Mutations in a minibinder against a type II toxin-antitoxin system RelE/ParE family toxin

The target was a RelE/ParE family toxin from a Bacteroidota bacterium.

Target sequence: MAGIKDIIWTDKSKNDLKNIYEFISYTVNEKKVFDTISKIIEKVEILYKTPKAGQREPKFEELKKEYRRLIEQHCKIVYHIMEDPVYINRVFDSRQNPGKLTIK

Starting binder: DRIERLRRIVKVLRRFKVNANKANKIAKRIKRLLRKDGKRGKKKRIPRLAKRYQKLKSKLPMIFEILLALLSGDDPALFEKLERILEED

Structure prediction before any mutation:
Amino acid sequence: MAGIKDIIWTDKSKNDLKNIYEFISYTVNEKKVFDTISKIIEKVEILYKTPKAGQREPKFEELKKEYRRLIEQHCKIVYHIMEDPVYINRVFDSRQNPGKLTIK
Amino acid sequence: DRIERLRRIVKVLRRFKVNANKANKIAKRIKRLLRKDGKRGKKKRIPRLAKRYQKLKSKLPMIFEILLALLSGDDPALFEKLERILEED
Repeated sequence: MAGIKDIIWTDKSKNDLKNIYEFISYTVNEKKVFDTISKIIEKVEILYKTPKAGQREPKFEELKKEYRRLIEQHCKIVYHIMEDPVYINRVFDSRQNPGKLTIK
Repeated sequence: DRIERLRRIVKVLRRFKVNANKANKIAKRIKRLLRKDGKRGKKKRIPRLAKRYQKLKSKLPMIFEILLALLSGDDPALFEKLERILEED
């Protein structure tokens, strides 16, 4: 599969990163924020070369889009593929409530 | 382009790390001075250290917002905003 030209972070996924920042900043410290956020961004960068690297995410099959997930430590990164670009839909911290895993 | 945007993202992350590390070191120094076994004369430094700590801490959310904006697209004005925030040290 040819590489993609762009990765788009949705407003909801950026808000998810902000929530992770605030959670870690409050519970641990800002140094840990850097470690966590940089690893998430590094994992997402893989998708430029290998957009199907993530496992299919069957929880969202009813939405008629190819949703996939990447795992980085405690975080699940949910994305979907159009021809180009890839959209980063959500970033969930698994220590948070699993019921928050929705695509709105 | 993608490579240049990634460069800017990495630079913003590095700036966040540097400022977070500085704030953490000051916090540890204040904590050490507040312990009962600390020298009384050195406790007079705590108000100045607290002011420096708060200044560094106030910049971290602003740097993080610039990171979020860069994820959406390449914007040279956002990088200039970062440099102005850091110059207020």

Every structure and outcome here was computed, and nothing was measured.

The first candidate carried L6A and F64L and scored below the starting design, which remained the reference. Binder Phe64, in helix 2, had lain against target Leu17, Lys18, Tyr21 and Ile37, whereas leucine reached only Lys18 and Tyr21. In helix 1, alanine gave up the contact of binder Leu6 with target Glu45. Both smaller side chains covered less of the target, and either could have been responsible.

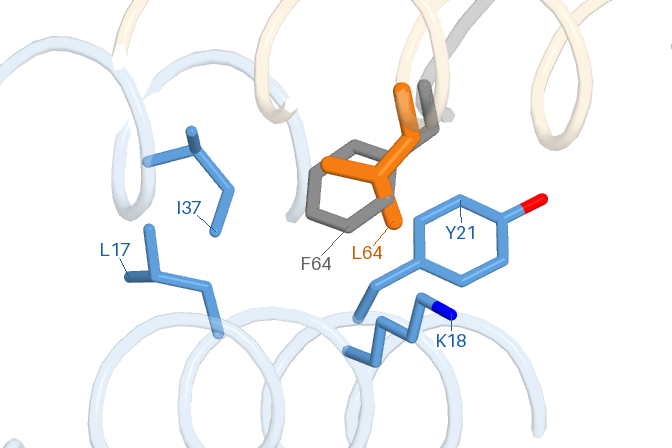
F64L beside target Leu17, Lys18, Tyr21 and Ile37, with the old side chain gray, the new one orange and target residues blue. The close-ups each come from a single predicted structure, whose polar contacts are dashed; a bond that most other predictions lack is treated as absent in the text.

N21L with F64E scored far below the reference, and the binder could not be placed reliably. Binder Asn21 had only grazed target Lys31, so suspicion fell more on position 64. Glutamate there would bring a charge toward target Leu17 and Ile37, nonpolar side chains that cannot replace the water a carboxylate sheds on burial.

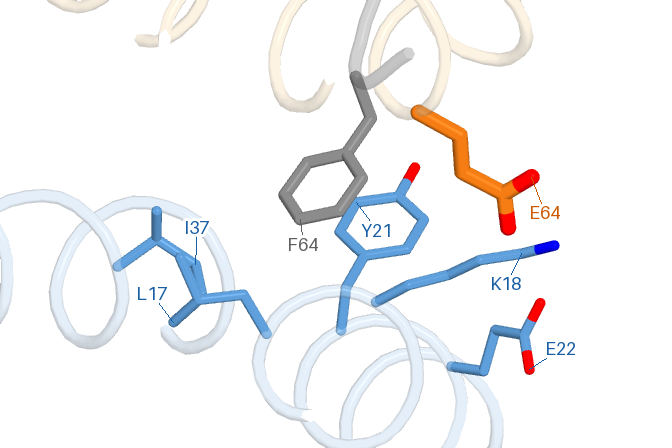
F64E with target Leu17, Lys18, Tyr21, Glu22 and Ile37.

Next came N24T and Y53R, which scored above the reference and were carried forward. Neither binder position had held a steady contact before. Thr24 now rested against target Asn29 and Lys31 and hydrogen-bonded to Glu30 and to the backbone of Glu30 and Lys31, while binder Arg53 formed a salt bridge with target Glu30. A target helix begins here, and backbone groups at helix ends often lack partners. These polar additions apparently outweighed the contacts that binder Arg2, Leu6 and Ile9 lost around target Glu45 and Ile41.

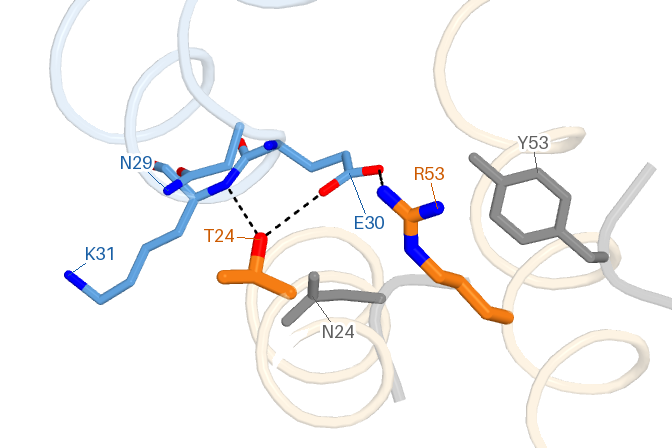
N24T and Y53R with target Asn29, Glu30 and Lys31.

The candidate with I3R and P61A scored above the reference and replaced it. Binder position 3 had no lasting target contact as either residue, and position 61 only brushed target Tyr21 before and after. Binder Asn21 lost its packing against target Lys31. The contacts did not explain the gain.

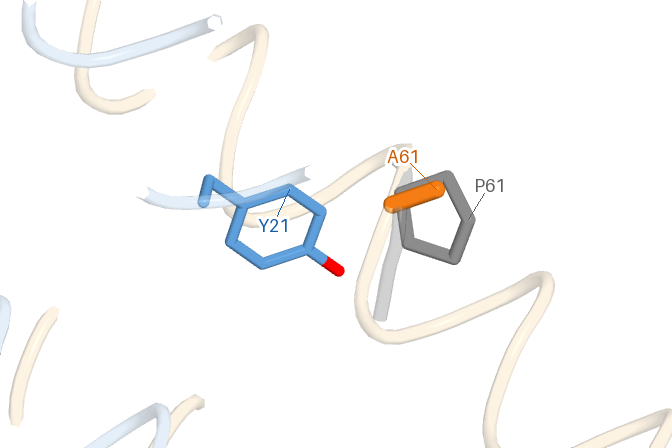
P61A next to target Tyr21.

Pairing R2M with F64E put the design far below the reference. No dependable complex emerged to show the new contacts. Binder Arg2 had leaned on target Tyr48, but F64E was the mutation shared with the second candidate, again suggesting that a charge was a poor substitute for the ring beside target Leu17 and Ile37.

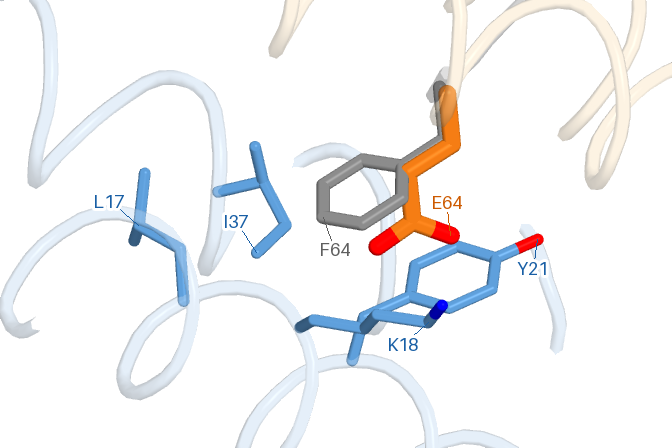
F64E overlaid on the reference pose, with target Leu17, Lys18, Tyr21 and Ile37.

K17H and R53Y together scored below the reference. Binder His17 lay against target Phe34, as lysine had. The restored Tyr53 touched target Val28 and Glu30 but traded the salt bridge to Glu30 for a hydrogen bond, and binder Thr24 lost its hold on target Asn29 and the Glu30 backbone. A positive charge at 53 may support this polar cluster, although His17 could also have contributed.

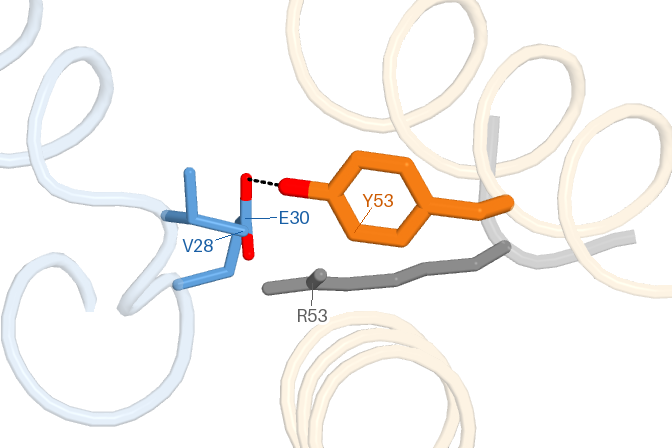
R53Y with target Val28 and Glu30.

With F16M and K17G, the candidate scored far below the reference. Binder Phe16 had nestled among target Tyr21, Val33, Phe34 and Ile37, whereas methionine only skimmed Ile41. Glycine lost the contact of binder Lys17 with target Phe34, the binder shifted, and contacts around target Glu30 loosened. Removing the ring and adding helix-destabilizing glycine were both plausible causes.

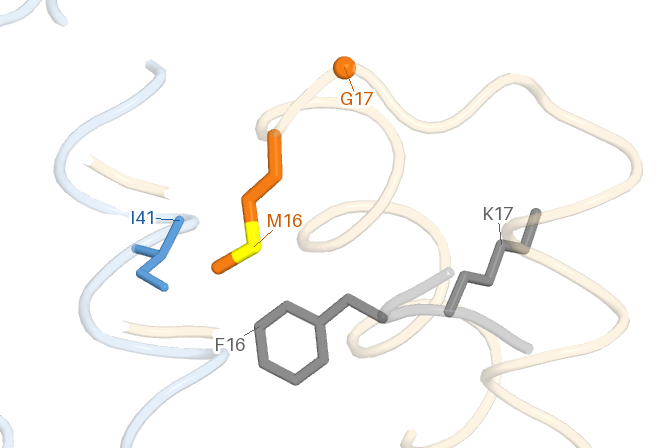
F16M and K17G with target Ile41, the old binder superimposed on the new pose.

A20V, L67T and L68K scored far below the reference. Binder Val20 extended alanine's contact with target Glu30 to Lys31 and Phe34, but binder Phe16 came away from target Tyr21, Phe34 and Ile37. Binder Leu67 and Leu68 had covered target Ile41 and Leu17, respectively, and their polar replacements made only glancing contacts. Lost nonpolar packing was a likely cause, and crowding by valine a possible one.

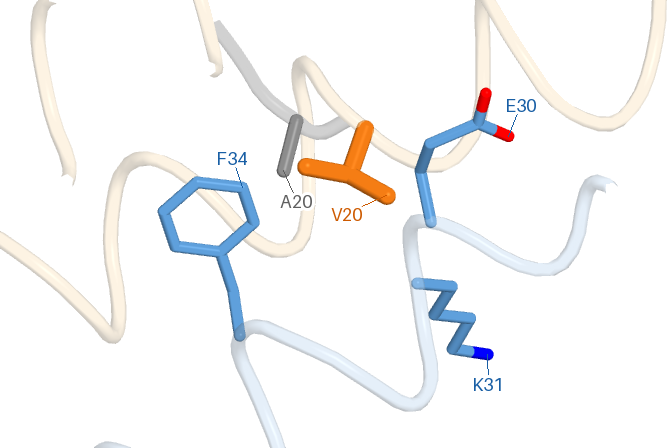
A20V with target Glu30, Lys31 and Phe34.

The combination of R2L and F16H also came in far below the reference, with no trustworthy placement of the binder. Histidine keeps a ring at position 16 but is smaller and more polar than phenylalanine, probably a poor match for target Val33, Phe34 and Ile37. The effect of replacing binder Arg2 beside target Tyr48 could not be separated out.

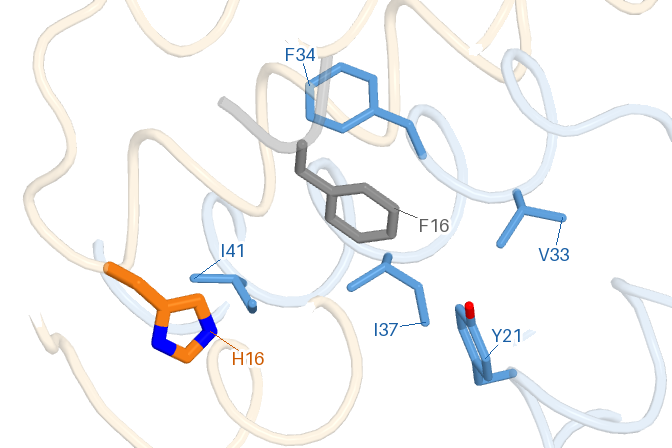
F16H overlaid on the reference pose, with target Tyr21, Val33, Phe34, Ile37 and Ile41.

K17R with K57I scored about level with the reference and was not kept. Binder Arg17 preserved the contact with target Phe34, plausibly because arginine, like lysine, has a long aliphatic stem. Binder Ile57 barely reached target Glu30, where lysine had packed, so that contact seemed dispensable.

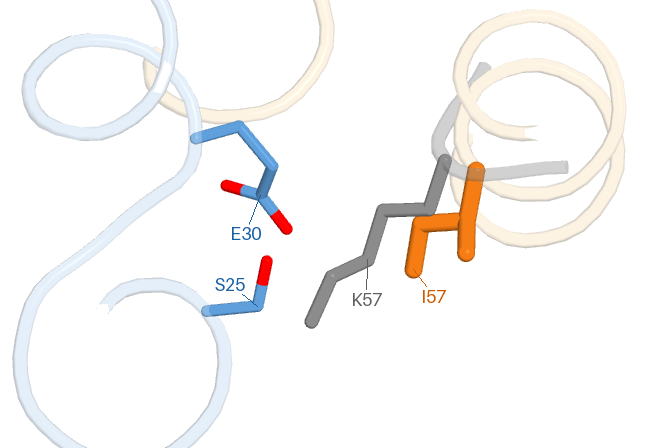
K57I with target Ser25 and Glu30.

A candidate bearing I9V, L67N and L68F scored far below the reference. Its position on the target was too uncertain to assign contacts. Binder Ile9 had scarcely met target Ile41, whereas binder Leu67 and Leu68 had sat against target Ile41 and Leu17. Polar asparagine and bulky phenylalanine may each have fitted those sites less well than leucine.

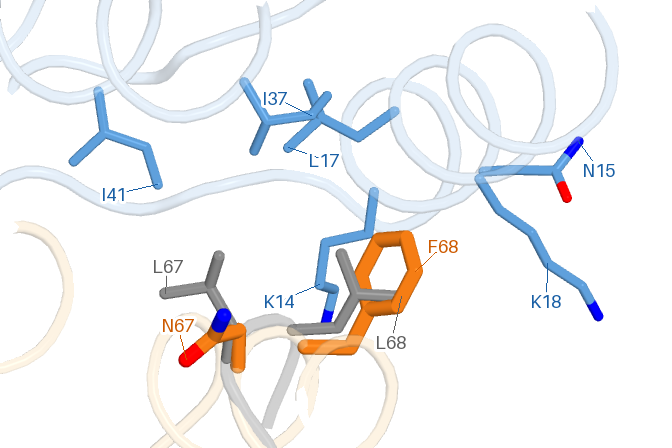
L68F and L67N with target Lys14, Asn15, Leu17, Lys18, Ile37 and Ile41.

L6I, F16I and F64V left the design far below the reference. Binder Ile16 retained only target Phe34, and binder Val64 met target Tyr21 and Phe34 but no longer Leu17, Lys18 or Ile37. Binder Ile6 gained packing against target Glu45, while binder Leu67 lost target Ile41. All the replacements were hydrophobic, which suggested that the broad reach of the rings mattered too, though branching close to the backbone also suits helices less well.

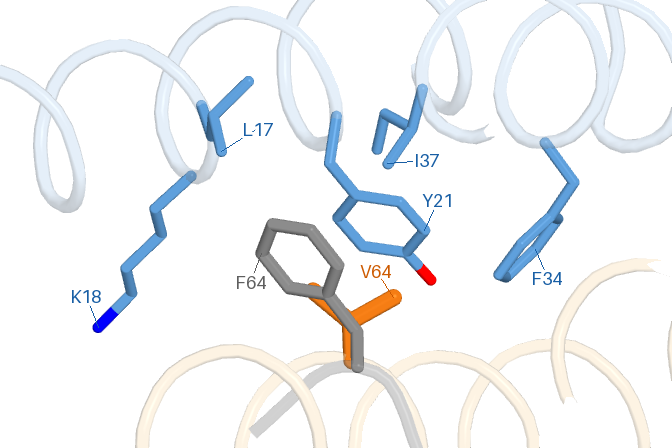
F64V with target Leu17, Lys18, Tyr21, Phe34 and Ile37.

L60I, I66V and S72G scored above the reference, and all three were carried forward. Binder Ile60 kept leucine's contact with target Glu30 and added Tyr21. Position 66 stayed off the interface, and Gly72 only grazed target Ile8, Trp9 and Lys14, where serine had rested on Lys14. Elsewhere, binder Arg5 gained a hydrogen bond to the backbone of target Ile7, binder Arg2 moved from target Tyr48 to Asp6, and binder Leu13 left target Phe34 and Ser38. Better coverage of Tyr21 or this wider resettling may have helped, but no mutation was tested alone.

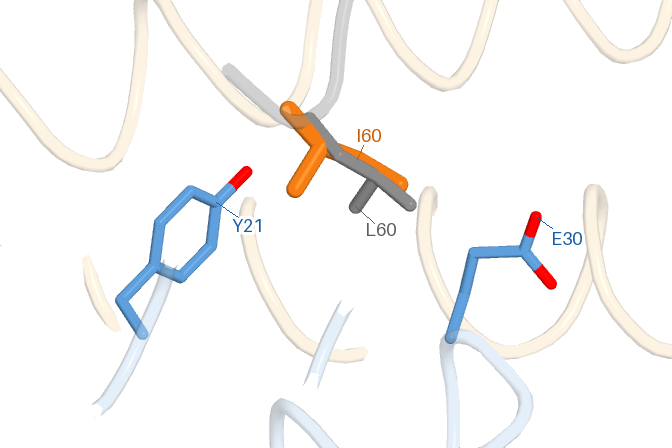
L60I with target Tyr21 and Glu30.

K17G and K57R scored far below the new reference and yielded no reliable complex. Binder Lys17 had lain on target Phe34, and binder Lys57 on target Glu30. Arginine preserves charge and reach, whereas glycine removes the side chain and loosens a helix, making K17G the likelier cause.

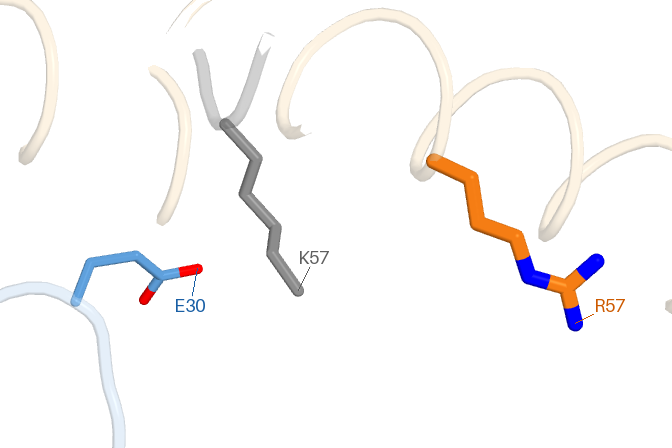
K57R overlaid on the reference pose, with target Glu30.

R2A, F16W and D37K scored about the same as the reference, which stayed in place. Binder Trp16 kept target Phe34 and Ile37 and added Tyr21, but binder Ile60, Phe64 and Leu68 lost target Tyr21, Ile37 and Leu17, respectively. The larger ring may simply have redistributed the packing. Binder Ala2 touched target Ile4 and Asp6 without arginine's backbone hydrogen bond to Ile4 or salt bridge to Asp84. Binder position 37, in a loop, made no steady contact either way.

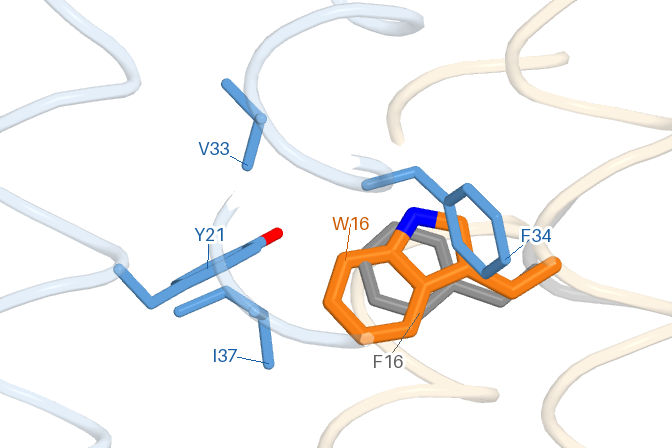
F16W with target Tyr21, Val33, Phe34 and Ile37.

The candidate with K57R and L78N roughly matched the reference and was not adopted. Binder Arg57 added a salt bridge to target Glu30 and a hydrogen bond to Ser25, while binder position 78 remained outside the interface. The extra polar bonds may have added little because binder Arg53 already paired with Glu30. The result also pointed further toward glycine as the problem in the earlier K17G and K57R pair.

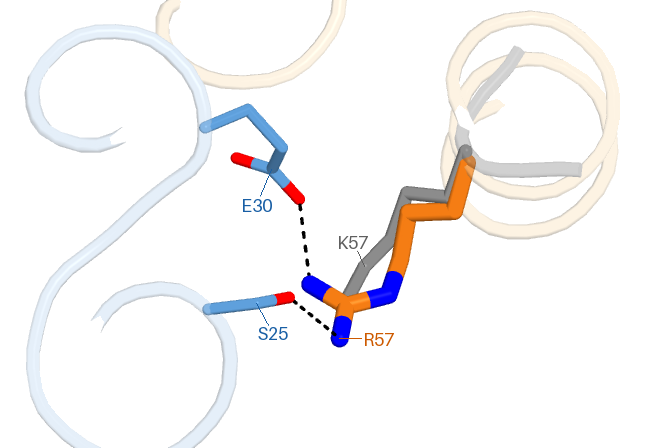
K57R with target Ser25 and Glu30.

L6Y, A23N and L68H scored below the reference. Binder Leu68 had spanned target Lys14, Leu17 and Lys18, but histidine held only Lys14, adding a hydrogen bond to its backbone. Binder position 6 switched from target Tyr48 to Glu45, and position 23 stayed on target Glu30. Uncovering Leu17 was a plausible cost, in keeping with the other candidates that replaced Leu68.

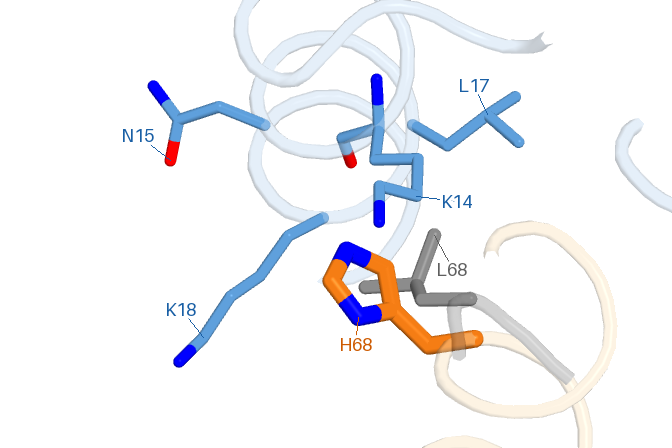
L68H with target Lys14, Asn15, Leu17 and Lys18.

Combining R2A with K17G gave a candidate far below the reference. The binder shifted, leaving Ala2 just brushing target Lys5 and Tyr48, and Gly17 just brushing target Lys31 and Phe34. Binder Arg5 lost its bonds to target Asp6 and Ile7, and binder Leu13 left target Ile41. R2A had been tolerated in other company, so glycine was again the stronger suspect.

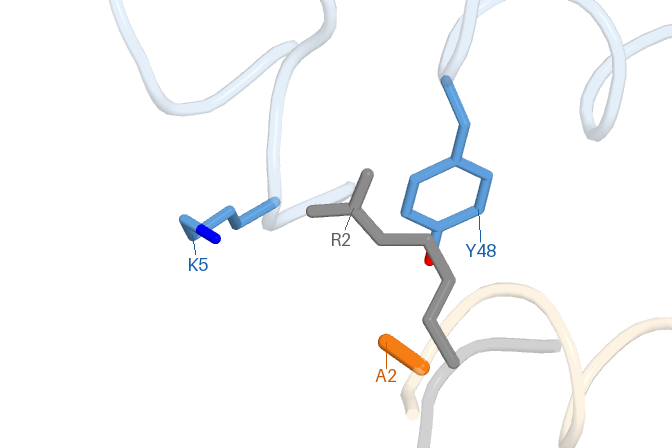
R2A with target Lys5 and Tyr48, the old binder superimposed on the new pose.

A20Q with D74F scored far below the reference. Binder Gln20 hydrogen-bonded to the backbone of target Glu30, where alanine had packed, while Phe74 gave up the salt bridge from binder Asp74 to target Lys14 and found no steady partner. Binder Arg2, Leu6 and Leu13 also slipped off target Asp6, Tyr48 and Ile41. The lost charge pair, added bulk at position 20, or both could have accounted for the drop.

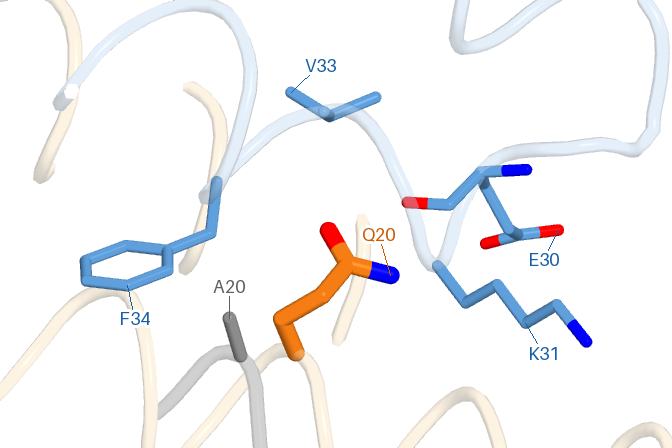
A20Q with target Glu30, Lys31, Val33 and Phe34.

The best design was the last reference, carrying I3R, N24T, Y53R, L60I, P61A, I66V and S72G. It scored far above the start, and its interface was predicted with confidence.

Final binder: DRRERLRRIVKVLRRFKVNANKATKIAKRIKRLLRKDGKRGKKKRIPRLAKRRQKLKSKIAMIFEVLLALLGGDDPALFEKLERILEED

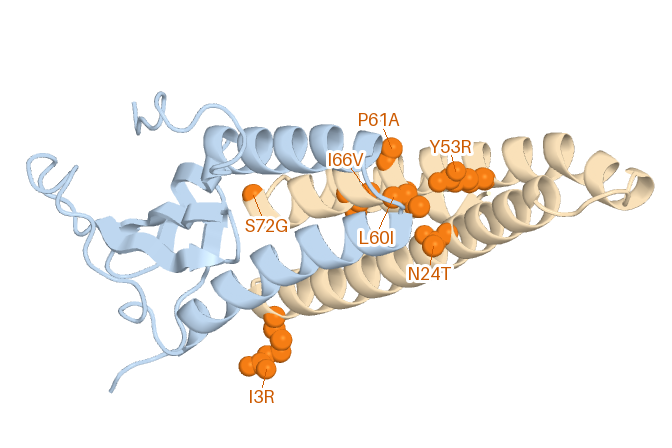
The final complex, with the target pale blue, the binder pale orange and side chains that differ from the start as orange spheres.

The predictions favored a binder that covered the target's nonpolar patch of Leu17, Tyr21, Phe34, Ile37 and Ile41. That meant large aromatic side chains at binder positions 16 and 64, with phenylalanine at both and tryptophan tolerated at 16, flanked by Leu13, Ile60, Leu67, Leu68 and Leu71. Binder position 17 suited a long lysine or arginine lying against target Phe34.

Around this patch, the favored design met the target's Asn29 to Lys31 segment with a small hydrogen-bonding Thr24 and a positive Arg53, keeping alanine at 20. Binder Arg2 and Arg5 paired with target Asp84 and Asp6, and binder Glu65 and Asp74 with target Lys18 and Lys14, although positions 2 and 57 accepted other residues.

Because mutations always came in groups, the cautions for single positions are inferences. The predictions argued against smaller or polar residues at binder positions 16 and 64, especially glutamate at 64, and against glycine at 17 or replacing the leucines at 67 and 68. More tentatively, they disfavored bulk at 20 and loss of the acid at 74.